The starting design is an 89-residue helical minibinder that lays its first helix across a largely helical face of a phage tail assembly protein from Betaproteobacteria. The structures and outcomes here all come from computation, and none from a bench measurement.

Target sequence, possibly one domain of the protein: MQKLTLKYPLKLSDKLEITELKFRDYATAQDLLAFDERGANKQTITLIANLTGNDEAVISKLHVADFRAADAICSKMLAEDATEKNVPES

Starting binder: SNPEEEEAARRRFERRRLKWYLMLLLMVLKNMPEGEARGFAIMIVRRIRRKFPNNPELMRIIRALLRALRRARSKAEVRRAVRRAVRRL

The predicted pose of the binder on its target:
């Protein structure tokens, strides 16, 4: 599980503040289908939202610095999974 | 910017998007039941094929991937085919 501590926490209400994003280390068929259904401009937001268990509207409110950091975490996770050497190559 | 630079930027963007699609597909396939993996991968790659109609380089990679997926006989072979396509990107 990868985590991102937000430089600019999101205050969603007086009682709800998001200070970190926690990323699943797996993806489901539904995550890919949701990603595929979005236009190219929104695909990153959709993936971050699904992997962190947040609404897209919440992810859309991230400060640009935190959004870029979340994007980088997604890219790293996907790249590491794609190069995993313990996966059989038959 | 000039048209040549705009085209190069568009092609880099499309290449990155395809790479993300395929890497995400690999992650999804990892935990997919053996009997479902090939059919799901083929379905997804057919949908991906429609998203890059004006990019011959990517279309060539996608078509080669589809051929490999059609021949695949196991989830391991399916994942290997997708991983090969990722390496070309």
């Amino acid at each position: 599980m990868q985590k991102l501590t937000l430089k600019y926490p999101l205050k969603l209400s007086d009682k709800l503040e998001i200070t970190e994003l926690k990323f699943r280390d797996y993806a489901t068929a539904q995550d890919l289908l949701a990603f595929d259904e979005r236009g190219a401009n929104k695909q990153t937001i959709t993936l971050i939202a699904n992997l962190t268990g947040n609404d897209e509207a919440v992810i859309s409110k991230l400060h640009v610095a935190d959004f870029r950091a979340a994007d980088a975490i997604c890219s790293k996770m996907l790249a590491e999974d794609a190069t995993e050497k313990n996966v059989p190559e038959s | 910017s000039n048209p040549e630079e705009e085209e190069a930027a568009r092609r880099r963007f499309e290449r990155r998007r395809l790479k993300w699609y395929l890497m995400l597909l690999l992650m999804v396939l990892k935990n997919m039941p053996e009997g479902e993996a090939r059919g799901f991968a083929i379905m997804i790659v057919r949908r991906i094929r429609r998203k890059f109609p004006n990019n011959p380089e990517l279309m060539r990679i996608i078509r080669a991937l589809l051929r490999a997926l059609r021949r695949a006989r196991s989830k391991a072979e399916v994942r290997r085919a997708v991983r090969r396509a990722v390496r070309r990107l």

Binder Trp20, Tyr21, Leu24, Met27 and Val28 cover a hydrophobic patch around target Leu32, Phe35, Leu47 and Leu78. Helix 2 adds Phe40 and Ile44, while basic side chains around the edge pair with target Asp36, Asp71, Asp81 and Glu84. Each trial mutates the best binder so far, called the template, and is compared with it.

## Trial 1: p.Lys51Tyr

The interface after p.Lys51Tyr is predicted to be far less stable. Binder Lys51, on helix 2, holds target Asp36 by both a salt bridge and a hydrogen bond to its backbone. With tyrosine, no reliable binding pose emerges, probably because a neutral ring cannot replace that charge pairing. The template keeps lysine.

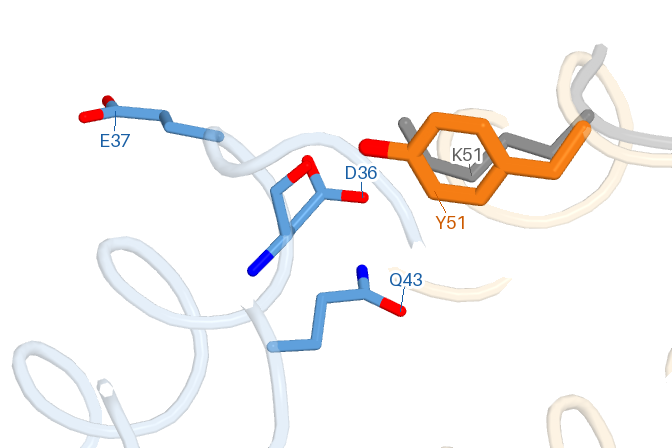
The p.Lys51Tyr variant is laid onto the earlier pose, with the old side chain gray, the new one orange, and target Asp36, Glu37 and Gln43 blue. Only one of the repeated predictions is pictured each time, with dashes for its possible hydrogen bonds; the text follows the consensus of the predictions, so the two can differ.

## Trial 2: p.Arg17Leu

Against the template, p.Arg17Leu is predicted to make a much poorer binder. Arg17 on helix 1 only grazes target Ala40 and Gln43, yet the leucine variant cannot be placed with confidence and is dropped. Such light contacts do not explain so large a loss.

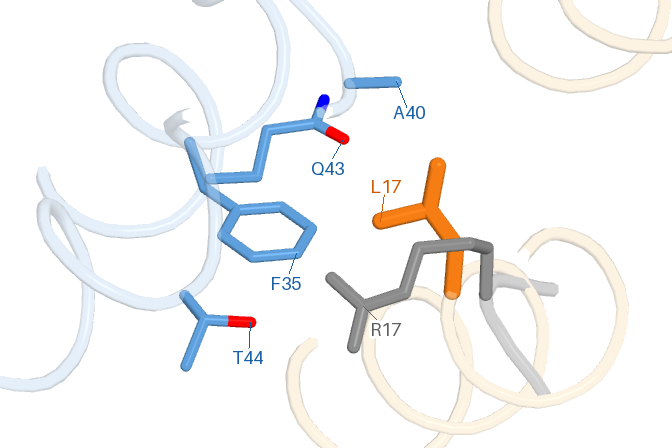
The p.Arg17Leu site appears with target Phe35, Ala40, Gln43 and Thr44.

## Trial 3: p.Phe13Trp and p.Phe40Met

For p.Phe13Trp with p.Phe40Met, the predicted outcome is a large loss of affinity. Binder Phe13 rests on target Ala40, and binder Phe40 covers target Ala29 and Leu32. The double mutant has no dependable pose and is set aside. The larger ring, the more flexible methionine or both could be responsible.

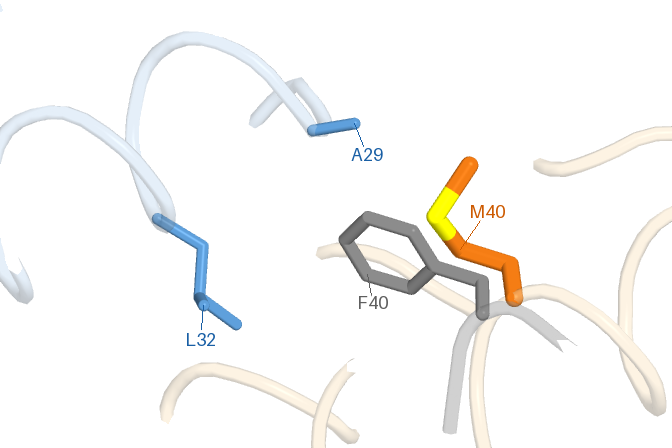
The p.Phe40Met mutation is shown beside target Ala29 and Leu32.

## Trial 4: p.Lys30His

When it comes to p.Lys30His, modelled binding gets worse. Lys30, late in helix 1, forms salt bridges with target Asp81 and Glu84, whereas histidine merely brushes that aspartate. Being shorter and mostly neutral, it presumably suits this acidic pair less well. Lysine stays.

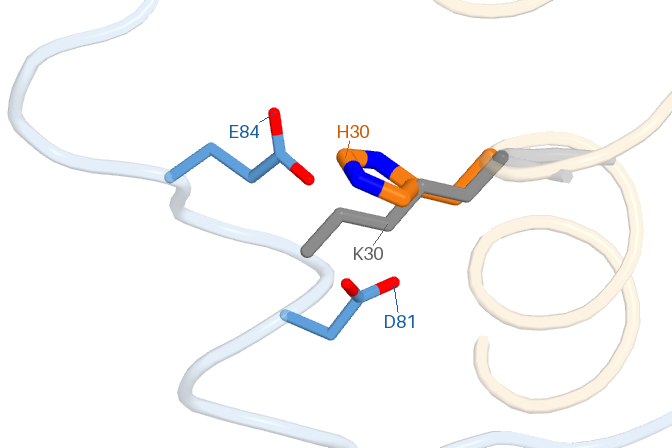
Target Asp81 and Glu84 are drawn around p.Lys30His.

## Trial 5: p.Leu25His

The p.Leu25His mutation seems to hurt predicted binding badly. Binder Leu25 lies against target Leu32, and histidine leaves the pose uncertain. A polar ring is likely a poor partner for that aliphatic side chain, so the template is unchanged.

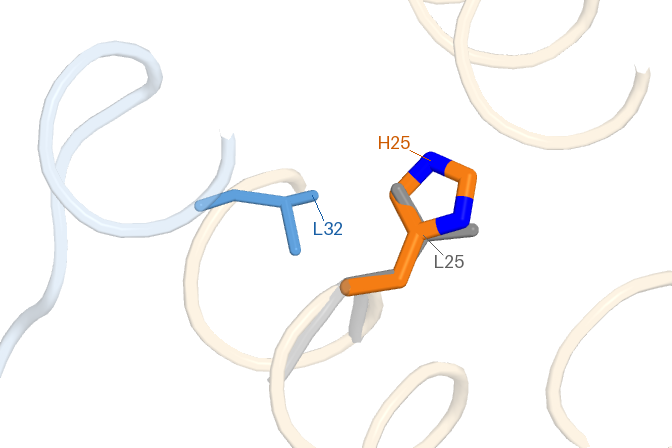
The p.Leu25His site is shown with target Leu32.

## Trial 6: p.Leu26His

Should p.Leu26His be made, recognition of the target is expected to improve. Leu26 on helix 1 touches target Ala82. Histidine keeps that contact and also leans on target Asp81 and hydrogen-bonds to it, which leucine's side chain cannot do. That new bond plausibly explains the gain.

Elsewhere, binder Met27 gains contact with target Met77, binder Lys30 loses its salt bridge to target Glu84, and binder Arg83 trades a hydrogen bond to the backbone of target Ala82 for packing against it. This variant becomes the template.

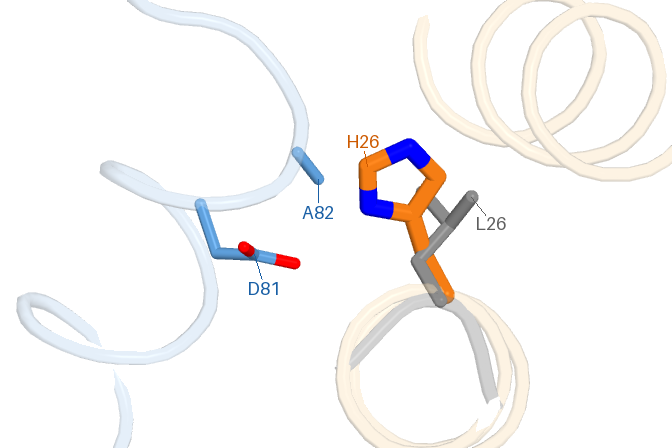
The p.Leu26His mutation appears beside target Asp81 and Ala82.

## Trial 7: p.Phe13Ile

After p.Phe13Ile, the modelled interface is less stable. Phenylalanine reaches target Ala40, but the shorter, branched isoleucine finds no lasting partner. Binder Arg17 also loses a hydrogen bond to target Gln43, binder Trp20 its contact with target Cys74, and binder Lys51 its bond to the backbone of target Asp36. The ring may therefore help seat the whole binder, and it is retained.

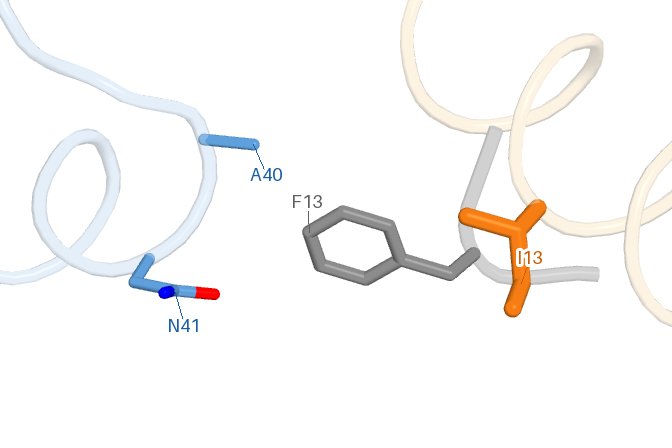
Target Ala40 and Asn41 are shown with p.Phe13Ile.

## Trial 8: p.Met27Arg

Compared with the template, p.Met27Arg is predicted to leave a far weaker binder. Binder Met27 nestles among target Tyr26, Ala27, Met77, Leu78 and Asp81. Arginine keeps the last two contacts, adds a salt bridge to that aspartate and hydrogen-bonds to the backbone of target Asp25. These polar gains apparently cannot repay the lost hydrophobic packing, and methionine stays.

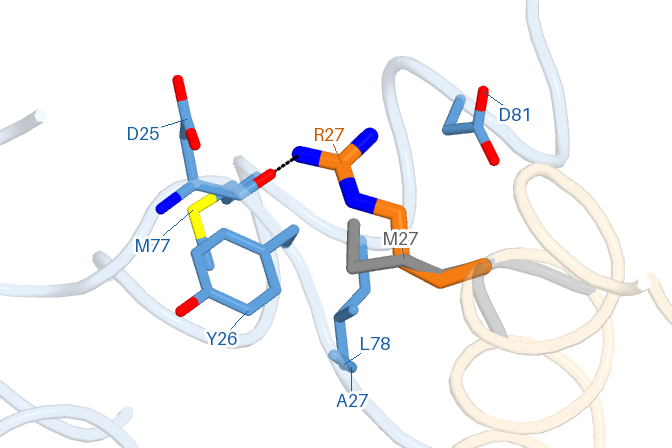
The p.Met27Arg site is drawn with target Asp25, Tyr26, Ala27, Met77, Leu78 and Asp81.

## Trial 9: p.Arg47Lys

The predicted result of p.Arg47Lys is a steep drop in affinity. Either side chain at this helix 2 position forms a salt bridge with target Asp36, although with lysine, binder Lys51 loses its hydrogen bond to that residue's backbone. Arginine's broad guanidinium may set the local geometry better, but the contacts only partly explain the effect. Arginine remains.

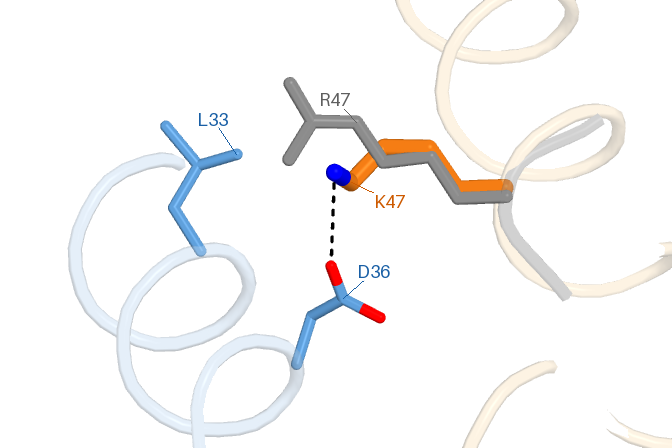
The p.Arg47Lys mutation is shown near target Leu33 and Asp36.

## Trial 10: p.Lys30His

With p.Lys30His now made alongside binder His26, predicted binding stays about where it was. In this template binder Lys30 only skims target Asp81, so it probably has less to lose than in trial 4. Histidine makes no persistent contact, and binder Arg83 loses a salt bridge to target Glu89. The mutation is not carried forward.

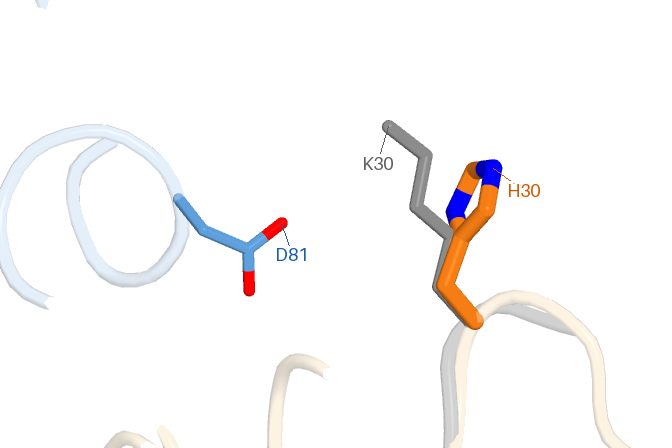
Target Asp81 is drawn beside p.Lys30His.

## Trial 11: p.Val28Gln

In the prediction, p.Val28Gln seems to harm binding severely. Binder Val28 fits against target Ala27, Thr28, Ala29 and Leu32, while the glutamine variant has no trustworthy pose. Glutamine is probably too long and polar for this compact site, and valine stays.

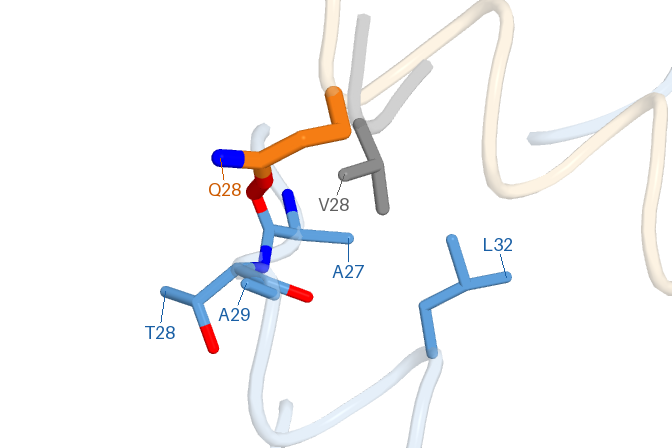
The p.Val28Gln site appears with target Ala27, Thr28, Ala29 and Leu32.

## Trial 12: p.Ile44Ala

If p.Ile44Ala is made, recognition of the target is expected to deteriorate sharply. Ile44 on helix 2 helps enclose target Leu32, and alanine gives no convincing placement. A lone methyl group likely leaves a gap there or loosens the binder's own packing. The mutation is discarded.

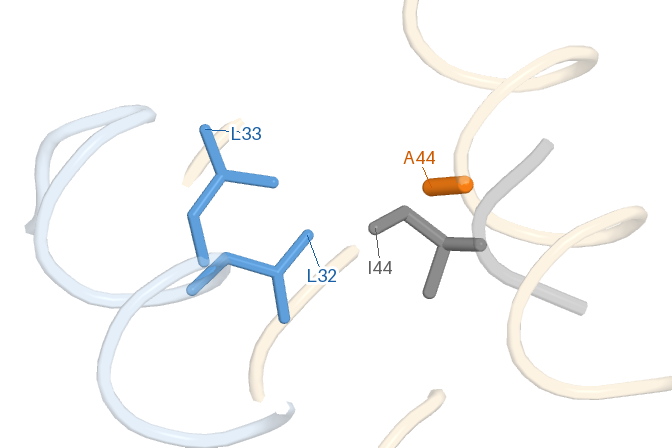
Target Leu32 and Leu33 are shown with p.Ile44Ala.

## Trial 13: p.Met23Ile and p.Arg79Ile

The interface after p.Met23Ile and p.Arg79Ile is computed to be much less stable. Binder Met23 spans target Leu78, Ala79 and Ala82, and Arg79 on helix 4 forms a salt bridge with target Asp81. The variant has no clear pose and is dropped. Branching near the helix backbone or the missing charge could be to blame, but the two cannot be separated.

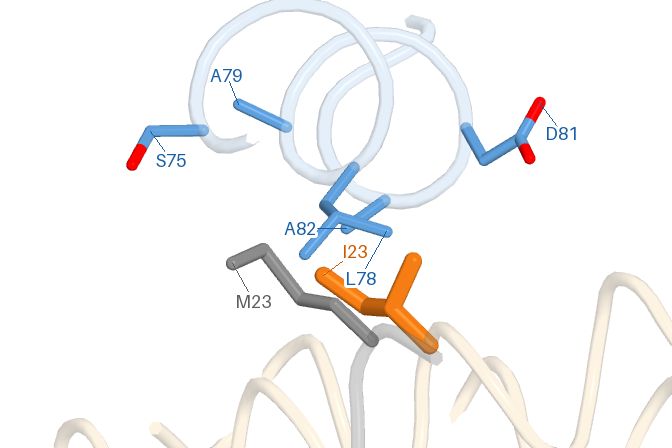
The p.Met23Ile mutation is drawn with target Ser75, Leu78, Ala79, Asp81 and Ala82.

## Trial 14: p.Leu24Ala and p.Ile44Gln

Against the template, p.Leu24Ala plus p.Ile44Gln is predicted to give a far poorer binder. Binder Leu24 sits centrally on target Leu32, Phe35, Leu47 and Leu78, and binder Ile44 shares the first of these. Shrinking one and making the other polar leaves the pose unresolved, plausibly through lost hydrophobic contact. Each mutation's share is unknown, and neither is kept.

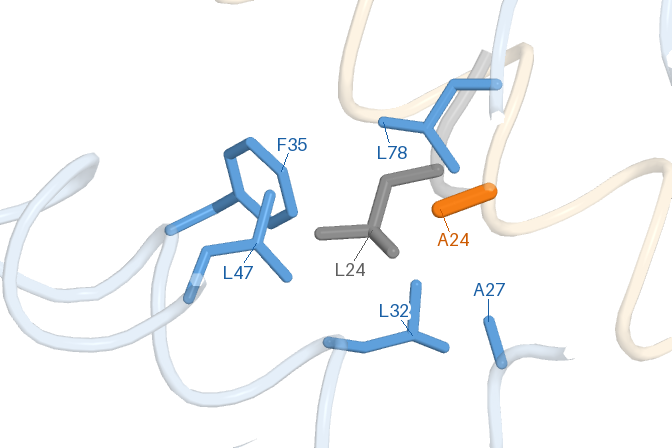
The p.Leu24Ala site is shown among target Ala27, Leu32, Phe35, Leu47 and Leu78.

## Trial 15: p.Met23Leu and p.Ile44Leu

For p.Met23Leu with p.Ile44Leu, the predicted outcome is a gain of affinity. Binder Leu23 keeps the contact with target Leu78 but gives up target Ala79 and Ala82, while binder Leu44 still meets target Leu32. Binder Lys30 regains its salt bridge to target Glu84.

Leucine is hydrophobic and well suited to helices, so the pair may seat the binder better without enlarging either contact. Neither mutation can be credited alone, and both enter the template.

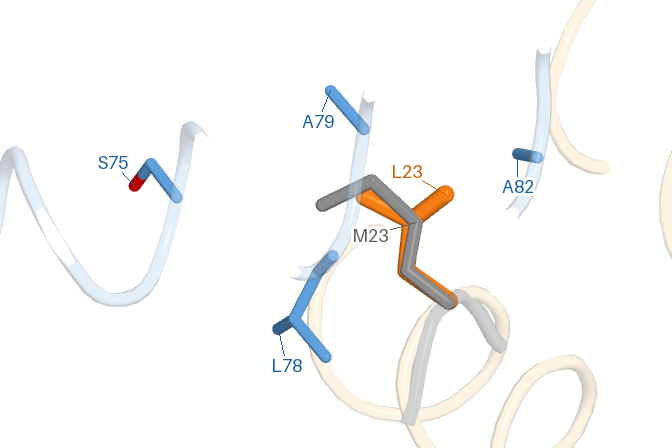
The p.Met23Leu mutation appears with target Ser75, Leu78, Ala79 and Ala82.

## Trial 16: p.Arg17Val and p.Arg83Tyr

As for p.Arg17Val with p.Arg83Tyr, modelled binding gets far worse. Binder Arg17 here rests on target Ala40 and hydrogen-bonds to target Gln43. Arg83 on helix 4 touches target Ala82 and forms a salt bridge with target Glu89. The variant cannot be positioned reliably, perhaps because one or both polar links are missing. Both arginines stay.

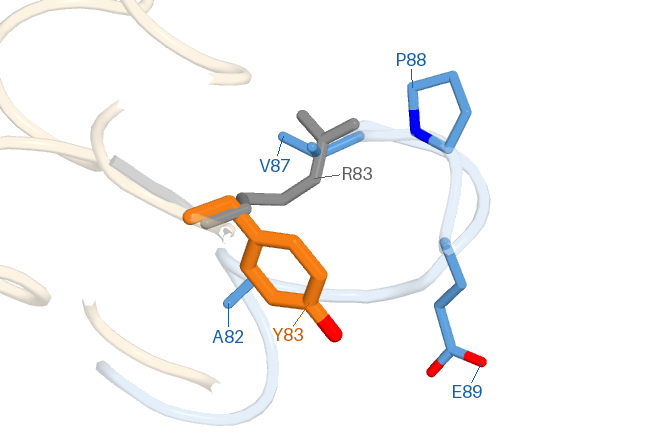
Target Ala82, Val87, Pro88 and Glu89 are drawn around p.Arg83Tyr.

## Trial 17: p.Arg17Thr

On its own, p.Arg17Thr seems to hurt predicted binding greatly. Arginine reaches target Ala40 and Gln43, whereas threonine yields no credible pose and is rejected. Taken with the leucine and valine variants, this suggests that the position needs length or positive charge, and that polarity alone is insufficient.

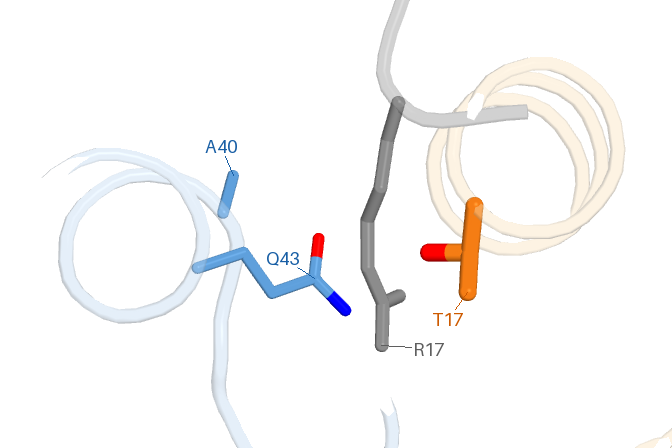
The p.Arg17Thr site is shown with target Ala40 and Gln43.

## Trial 18: p.Ala76Asp

Should p.Ala76Asp be made, recognition of the target is expected to continue essentially unaltered. Ala76 on helix 4 hardly reaches target Glu89 and Ser90, and aspartate holds no consistent contact, though binder Leu23 picks up target Ala79. The position seems too peripheral to matter much, and the template keeps alanine.

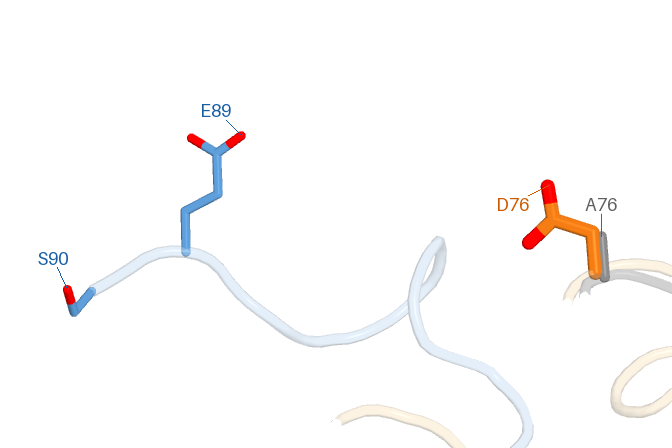
The p.Ala76Asp mutation appears near target Glu89 and Ser90.

## The final design and what the target favors

The best design carries p.Met23Leu, p.Leu26His and p.Ile44Leu. It is predicted to bind far better than the starting design, with a confidently modelled interface.

Final binder: SNPEEEEAARRRFERRRLKWYLLLLHMVLKNMPEGEARGFAIMLVRRIRRKFPNNPELMRIIRALLRALRRARSKAEVRRAVRRAVRRL

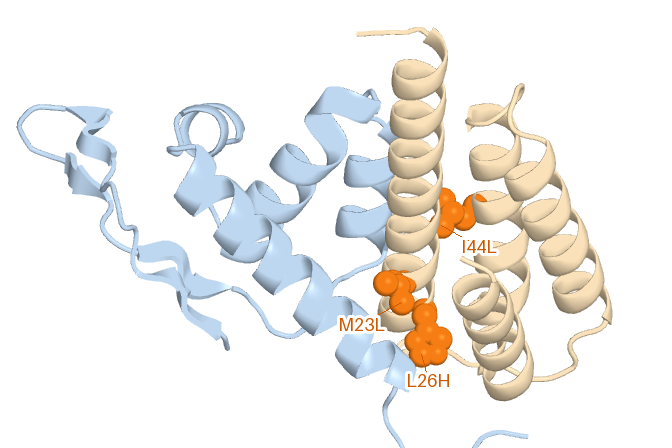
The whole final complex shows the target in pale blue and the binder in pale orange, with side chains that differ from the start as orange spheres.

The predictions favor a hydrophobic center, with binder Leu24, Leu25, Val28, Phe40 and Leu44 around target Leu32, and binder Leu23 and Met27 on target Leu78. Binder Trp20 and Tyr21 add aromatic packing and hydrogen bonds, although no trial tests them. Binder position 13 does better with phenylalanine than with isoleucine.

Around that center, the predictions favor hydrogen-bond donors and long basic side chains. Binder Arg47 and Lys51 meet target Asp36, binder Arg17 meets target Gln43, and binder Arg16 meets target Asp71. Binder His26 bonds to target Asp81, while binder Lys30, Arg79 and Arg83 serve the target's acidic stretch of Asp81, Glu84 and Glu89.

They disfavor polar or charged replacements at binder positions 25, 27 and 28, a small side chain at 44, and giving up arginine at 17 or lysine at 51. At binder position 47, even keeping the charge is not enough, as arginine is strongly preferred to lysine.